# Side-chain edits in a nanobody designed against an anti-sigma factor

The target is an anti-sigma factor from Actinomycetota.

Target sequence: MSEPVTLRFPAHASNVALARTTAATLAARLDFTIDQVEDARLAIDEAVSHLITGGDELITCSFTLSDTELRMVVTSTAEHAALPDPEGFGWIVMRALVDDVRAEDIDGLVTLTLLMRGLEPAGA

Starting nanobody, numbered sequentially along the chain: QLQLVESGGGLVQAGGSLRLSCTASGSRSYYGWFRQGPGKEREFVAYIDYWEGVTYYADSVKGRFTISRDNAKNTLYLQMNSLKSEDTAVYYCAAQIKEGGKEDVWGKGTRVTVSS

Computed backbone of the complex, before any changes:
């Protein structure tokens, strides 16, 4: 198990590409398929985009690699951000692309957690 | 103000094809197709990444459906081949603006019915 890789950047749309590139790189280290690497890129894009404000708030993305799992945790310093709409575009996309997604509001701060698992070993 | 208008739905026999169109007026956005079958939740079908044009598909439609975009016409397409009865649904074009907070925009939908 490796230490988390952490990004922190202003909540501006121009910075979403940093998260996409990092997710792709880390998914590739876990030998995810090309489709899974692309899924990770889109999933983190949606998660970070949910927290974009265009202001001075900071977004933190934490990526943890464990065996065949990629765990991506996204939060911001913005208070009172809305939880994702369960029928919204981004939520539906994230749910379709990852194995588990959770959204939590802790003391007014929204945290999105995405979990992706690689292929099971052959002969399971 | 972004507005989305779908077209191209209709009745088709299993194994057939349809091409859906979605005309957008307004700002550039990320685009996708979603559908809602009878008694089911709305589900993801296909998405196209504005930045790189990379396409993504739900497992249930991979190899059968193709999403594409004509940027000059601000039109999104969904080519649906080898249609099955389980593809029967109202299909929605959707978009989101990723700058300055998120706003989902949904079309009114176009009905696709696949008969055996």

All structures and changes in binding described here are predictions rather than measurements.

1. The first mutant introduces Y30L and Q96F into the starting design, which serves as the initial template. Binder Y30 only grazes target R20, D45 and F89, while Q96 rests against target F89. Relative to the template, the edits make the nanobody a poorer predicted binder. The mutant cannot be placed on the target with confidence, so its contacts offer no explanation, and neither edit is kept.

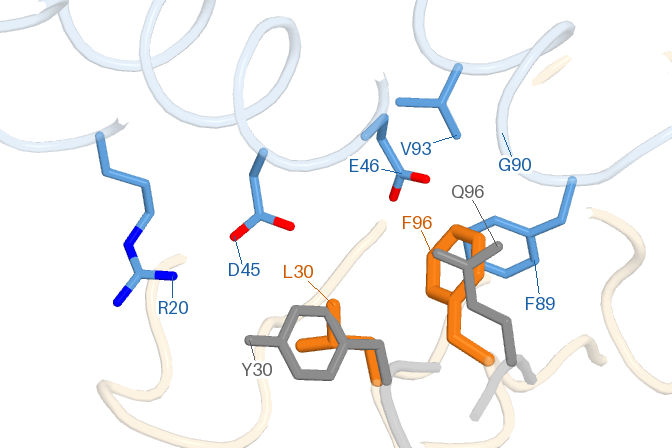
Q96F and Y30L, laid onto the template's pose near target R20, D45, E46 and F89, with old side chains in gray, new ones in orange and target residues in blue. These views use one predicted model apiece and draw its polar contacts as dashes; some don't hold up in repeat predictions, and the text doesn't count them.

2. Y56N shortens a binder side chain that lies against target E38 and L42, and A94L enlarges one that touches target F89. Together they are predicted to weaken binding greatly. No reliable pose emerges. Lost aromatic packing and crowding around target F89 are both plausible causes, and the template stays as it is.

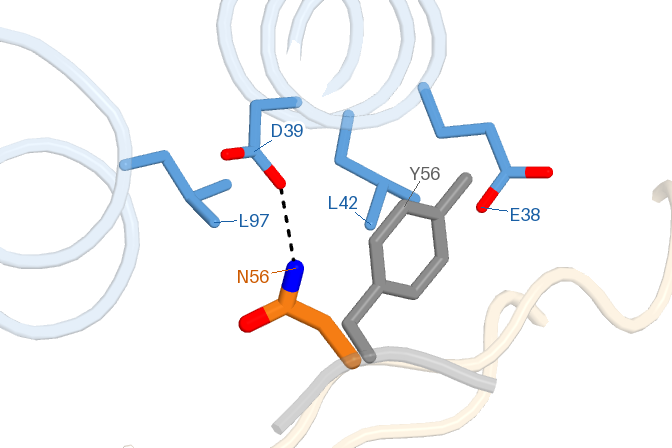
Y56N beside target E38, D39, L42 and L97.

3. W51I and Q96H replace binder residues that contact target R20 and F89, respectively. Carrying both edits, the binder is much improved in predicted binding and becomes the template. I51 makes no steady contact, but H96 packs against target F89 and E46 and hydrogen-bonds to the latter. Elsewhere, binder Y47 gains a hydrogen bond to target E46, binder E52 forms a salt bridge with target R20, and binder F44 reaches target V93, while binder K102 leaves target S49. A compact polar ring probably suits a site where an aromatic group adjoins a carboxylate, although the share due to W51I cannot be separated.

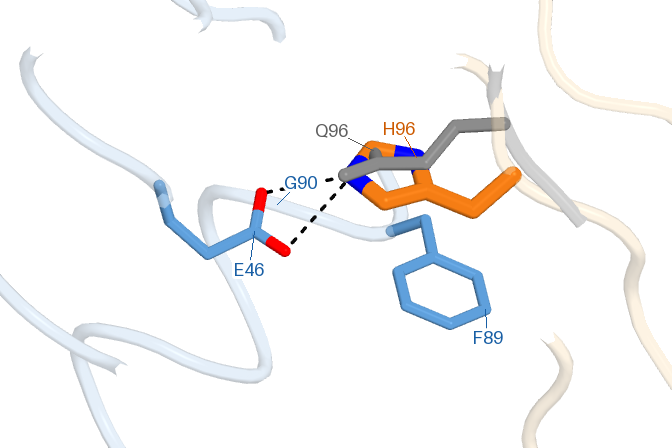
Q96H beside target E46, F89 and G90.

4. K98N removes a positive charge, and D104R reverses a negative one. In the template, K98 forms a salt bridge with target D45 and touches target S49, while D104 lies against target F89 and hydrogen-bonds to its backbone. Adding these edits is expected to make binding far weaker, and they are discarded. The resulting pose is uncertain, but asparagine cannot form the salt bridge and an arginine side chain cannot accept a hydrogen bond as aspartate does, so either edit could be responsible.

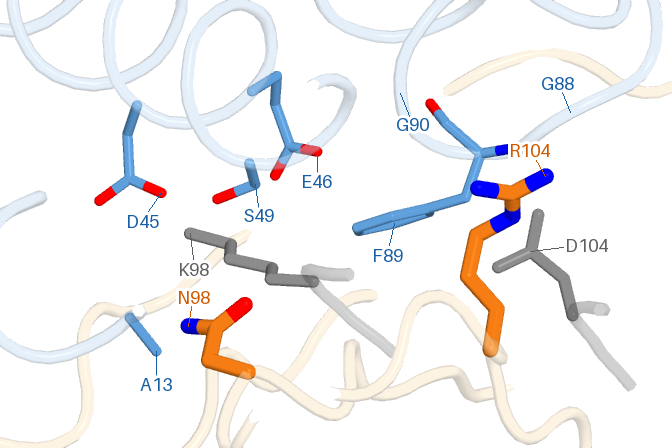
K98N and D104R with target D45, E46, S49 and F89.

5. Y31A and Y47F alter two binder tyrosines. Y31 only brushes target F89, whereas Y47 packs against target L42 and F89 and hydrogen-bonds to target E46. Computed target engagement is sharply reduced relative to the template, which is retained. A31 has no steady contact, and F47 keeps the packing without the hydrogen bond. The salt bridge from binder E52 to target R20 is among the other contacts lost. The missing hydroxyl at position 47 is a likely cause, though Y31 may also support its own loop.

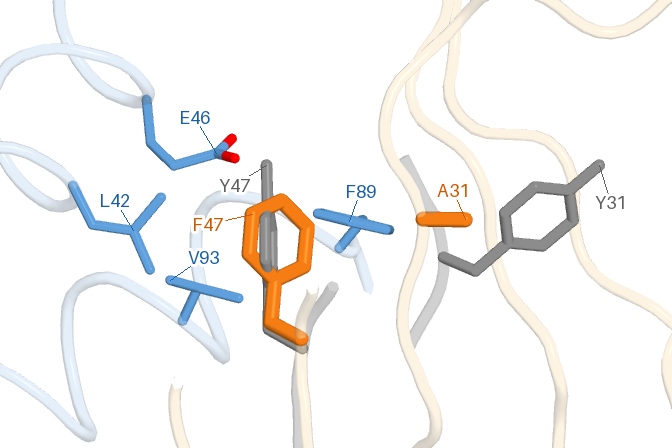
Y47F and Y31A with target L42, E46, F89 and V93.

6. The binder is changed by Y50L, at a position with no steady target contact, and by E99F, where the glutamate touches target I52. What follows is a predicted enhancement of binding, and this mutant becomes the template. L50 likewise lacks a steady contact, while F99 spreads across target A13, S49 and I52. Binder G101 gains a backbone hydrogen bond with target H50, as binder G100 loses one with target I52 and binder K98 stops packing against target D45. The phenyl ring probably covers this largely nonpolar patch better than a carboxylate, though Y50L may contribute indirectly.

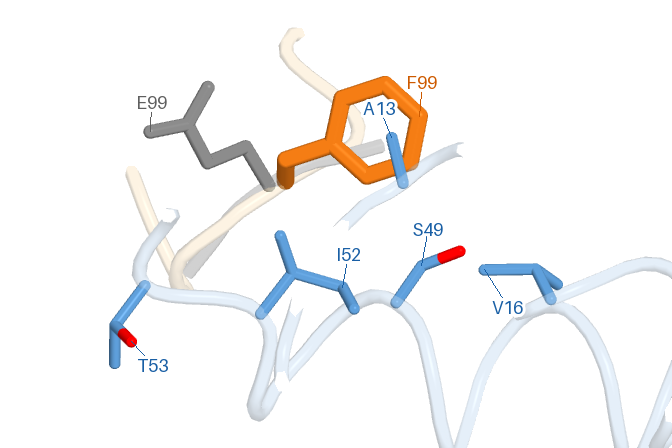
E99F among target A13, V16, S49, I52 and T53.

7. H96M and D104Y replace two binder neighbours of target F89, which hydrogen-bond to target E46 and to the target F89 backbone, respectively. Relative to the template, they make the nanobody a far poorer binder in the prediction, and neither is kept. No dependable pose is found. Giving up both polar anchors around the target's phenyl ring is a plausible reason.

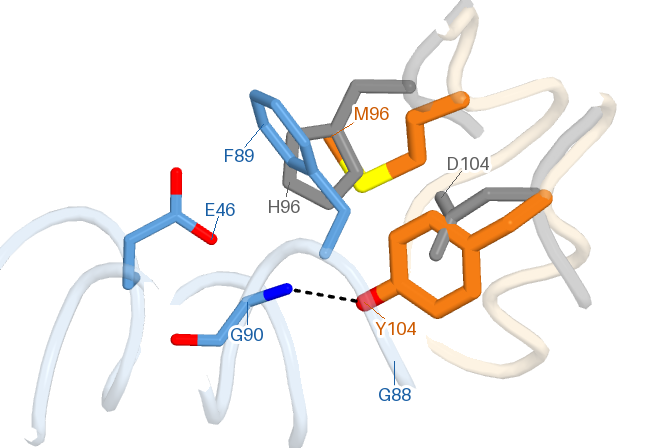
D104Y and H96M near target E46, G88, F89 and G90.

8. Y47K is paired with G100L. Binder Y47 contacts target L42, F89 and E46, and G100 shares a backbone hydrogen bond with target S49. The pair greatly weakens modelled binding and is dropped. K47 still lies along target L42 and F89 and forms a salt bridge with target E46, but binder K98 loses its own bridge to that residue. L100 lacks the backbone bond and only skims target I52 and T53, while binder F99 leaves target S49. The lysines may compete for one carboxylate, and leucine may distort a turn that glycine permits.

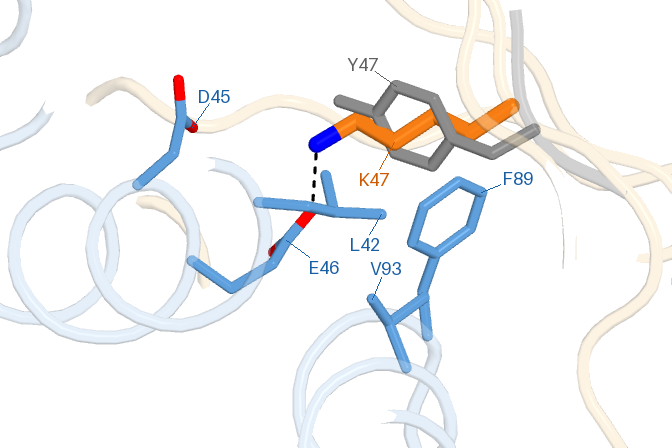
Y47K with target L42, D45, E46 and F89.

9. A94N and G101N put asparagine in place of two small binder residues. A94 touches target F89, and G101 bonds to target H50 backbone to backbone. With these edits the binder is severely impaired in predicted binding, so the template stands. N94 still meets target F89, but N101 merely brushes target H50 and A82. Binder Y47 and H96 both lose their hydrogen bonds to target E46, although binder K102 gains a salt bridge there. The larger side chains seem to disturb the surrounding polar contacts.

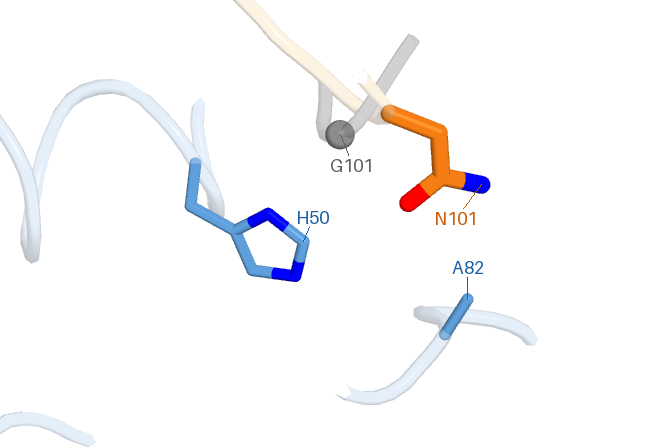
G101N beside target H50 and A82.

10. H96D and K98L alter binder residues facing the target's acidic helix. H96 hydrogen-bonds to target E46 and touches target F89, while K98 bridges to target D45 and E46 and lies against target S49. Adding the pair is expected to make binding much weaker, and it is not carried forward. There is no trustworthy pose, but introducing a carboxylate and removing a positive charge beside two acids is probably unfavorable.

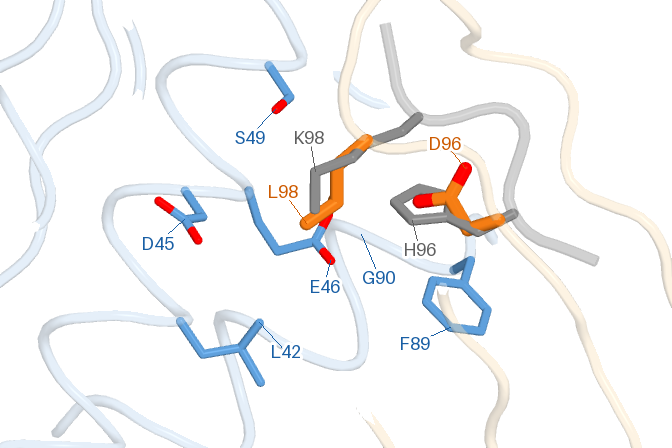
H96D and K98L with target D45, E46, S49 and F89.

11. Y47E replaces the binder tyrosine that contacts target L42, E46 and F89, and F99Y adds a hydroxyl to the ring covering target A13, S49 and I52. The predicted effect on target engagement is a large reduction, leaving the template in place. Y99 keeps the same partners, whereas E47 retains only the packing on target F89 and brings its charge close to target E46. A backbone bond also shifts from binder G101 and target H50 to binder G100 and target I52. Repulsion at position 47 is the readiest explanation, though F99Y is not tested alone.

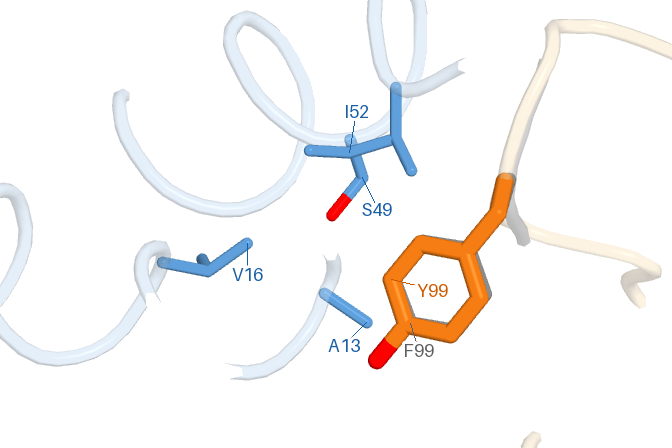
F99Y among target A13, V16, S49 and I52.

12. The binder is changed by Y56I, where tyrosine lies on target E38 and L42, and by A94V, where alanine meets target F89. A severe impairment of computed binding follows, and both edits are set aside. I56 retains only target L42. V94 still touches target F89, but binder F34 loses target V93, and binder Y47 and K98 lose their polar links to target E46. Branched side chains may fit poorly here, with too little reach at position 56 and too much bulk at 94.

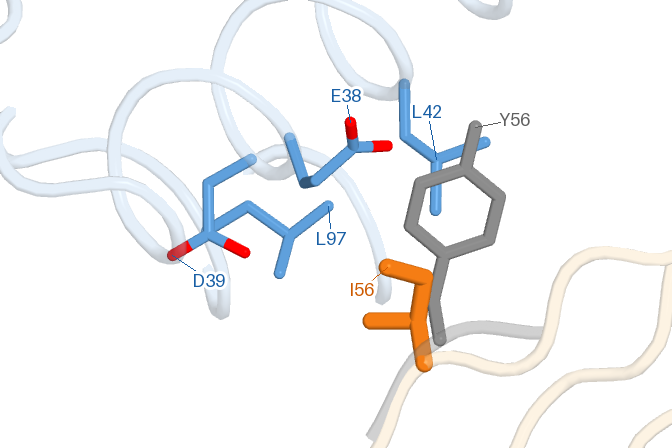
Y56I beside target E38, D39, L42 and L97.

13. V54E and I97N make two hydrophobic binder residues polar, neither of them in steady contact with the target. Relative to the template, the edits make the nanobody a better predicted binder, and the mutant takes over as template. E54 forms a salt bridge with target R41, while N97 still has no steady partner. The added charge pair is the likely source of the gain, although an effect of N97 on its loop cannot be excluded.

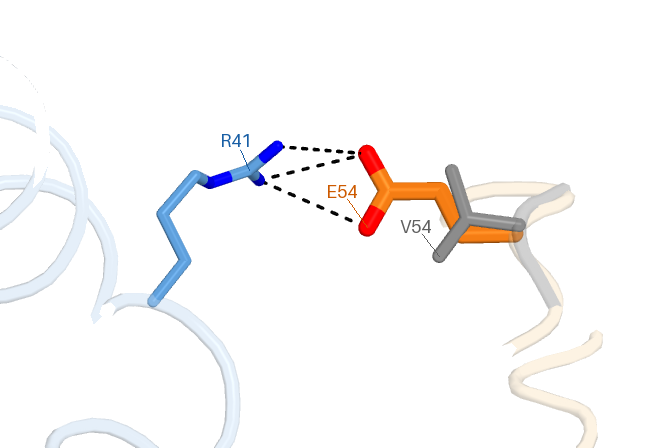
V54E beside target R41.

14. E54H alters the binder's salt-bridge partner for target R41, and H96I replaces the ring that contacts target E46 and F89. These edits are predicted to weaken binding substantially and are not retained. H54 hydrogen-bonds to target R41, whose salt bridge passes to binder E52. I96 touches target F89 but not E46, and binder G100 and G101 lose their backbone bonds to target S49 and H50. A purely nonpolar residue at position 96 appears to serve only part of its site, though E54H may add to the loss.

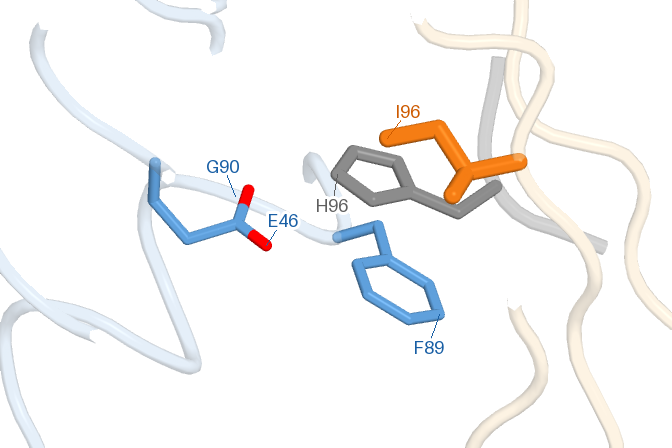
H96I beside target E46, F89 and G90.

15. H96Y enlarges the binder ring next to target E46 and F89, while F99L removes the one over target A13, S49 and I52. Carrying both, the binder is greatly impaired in modelled binding, and the template is unchanged. Y96 keeps the hydrogen bond to target E46 and also reaches target G90, and L99 keeps the partners of phenylalanine. Only the backbone bond between binder G101 and target H50 disappears, so the contacts do not readily explain so large a loss.

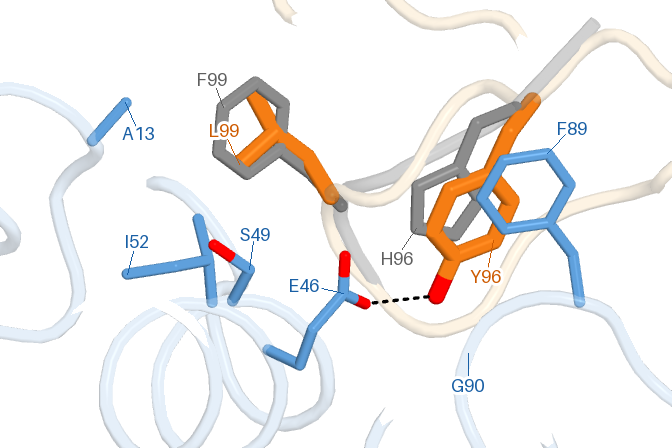
H96Y and F99L with target A13, E46, S49, I52 and F89.

16. F99G and G100F move the phenyl ring one place along the binder loop. In the template, F99 covers target A13, S49 and I52, and G100 bonds to the backbone of target S49. The swap is expected to make binding weaker and is not adopted. G99 has no steady contact, and F100 rests on target T53 without the backbone bond. Binder E41 also loses its salt bridge to target R95. The relocated ring apparently fails to make up for the patch it leaves.

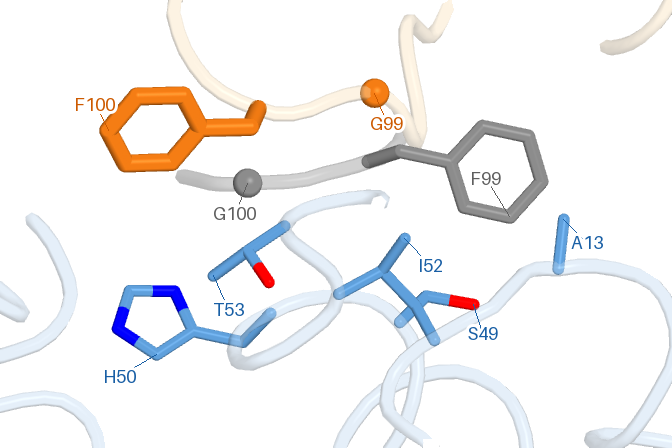
F99G and G100F near target A13, S49, H50, I52 and T53.

17. G32F adds a ring where the binder scarcely reaches target F89, and F99Q places an amide at the position covering target A13, S49 and I52. Predicted target engagement falls far below that of the template, which is kept. F32 packs against target F89 and V93, but Q99 only grazes target S49. Binder E41, R42 and Y47 lose their respective links to target R95, I92 and E46. The new bulk may displace the binder, compounding the loss of nonpolar cover at position 99.

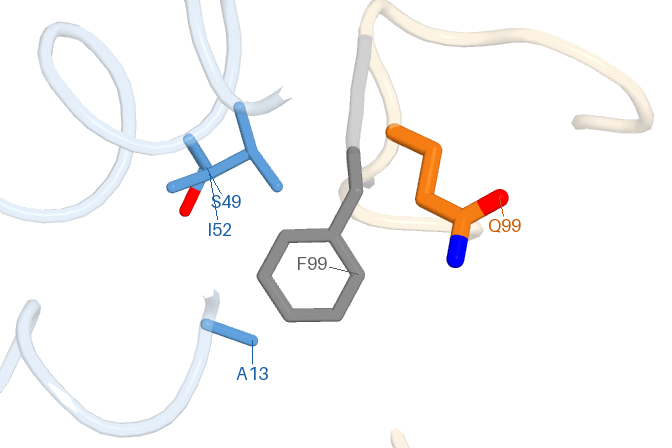
F99Q beside target A13, S49 and I52.

18. The binder is changed by H96Y, at its contact with target E46 and F89, and by G101N, at its backbone bond with target H50. What follows is a large predicted impairment, and neither edit is kept. Y96 preserves the contacts of histidine, while N101 lies against target H50 and A82 without the backbone bond. That bond is absent from every mutant carrying either edit, which suggests that loop geometry matters but does not single out one edit.

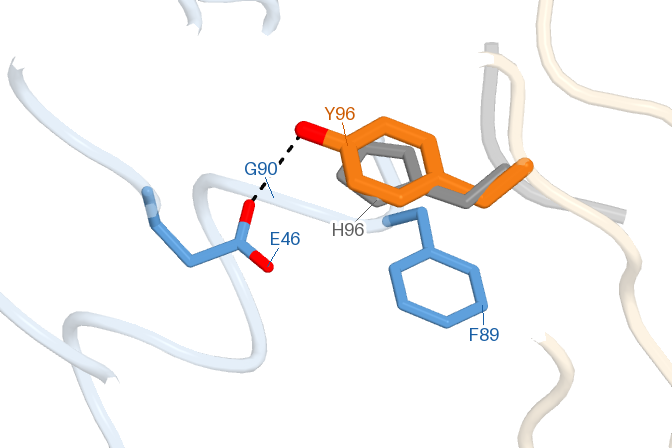
H96Y beside target E46, F89 and G90.

The best design overall is mutant 13, which carries Y50L, W51I, V54E, Q96H, I97N and E99F. It is predicted to bind far better than the starting nanobody, and its interface is modelled with confidence.

Final sequence: QLQLVESGGGLVQAGGSLRLSCTASGSRSYYGWFRQGPGKEREFVAYIDLIEGETYYADSVKGRFTISRDNAKNTLYLQMNSLKSEDTAVYYCAAHNKFGGKEDVWGKGTRVTVSS

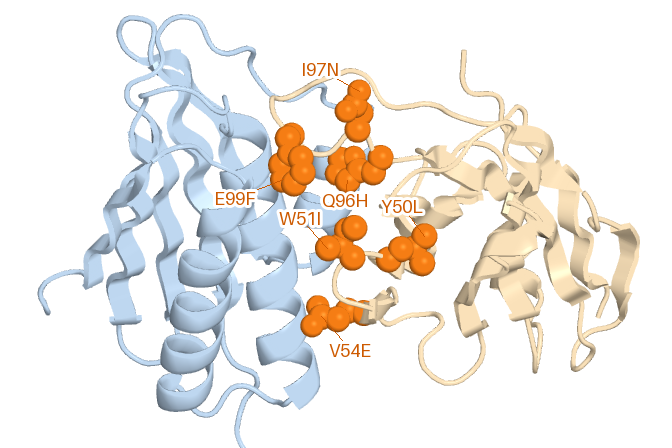
The whole final complex, with the target in pale blue, the binder in pale orange and side chains that differ from the start as orange spheres.

The predictions favor a binder that closely surrounds target F89 and the adjoining nonpolar surface of I92, V93 and A96. Binder F34, F44, Y47, A94, H96 and W106 supply this cover, and binder D104 hydrogen-bonds to the target F89 backbone. Where this surface meets target E46, the favored side chains both pack and donate a hydrogen bond: tyrosine at binder position 47 and histidine at 96. Size probably matters too, since both mutants with tyrosine at 96 keep the bond yet fare poorly.

Around this core, the predictions favor complementary charges, with binder K98 facing target D45 and E46, and binder E41, E52, E54 and K62 facing target R95, R20, R41 and D35, respectively. They also favor phenylalanine at binder position 99, over target A13 and I52, followed by glycines at 100 and 101 whose backbones pair with target S49 and H50.

The changes they disfavor in the binder are added bulk at positions 32, 94, 100 and 101, acids at 47 or 96, and replacement of Y56, K98 or D104. Because every mutant carries two edits, these preferences for individual positions remain inferences.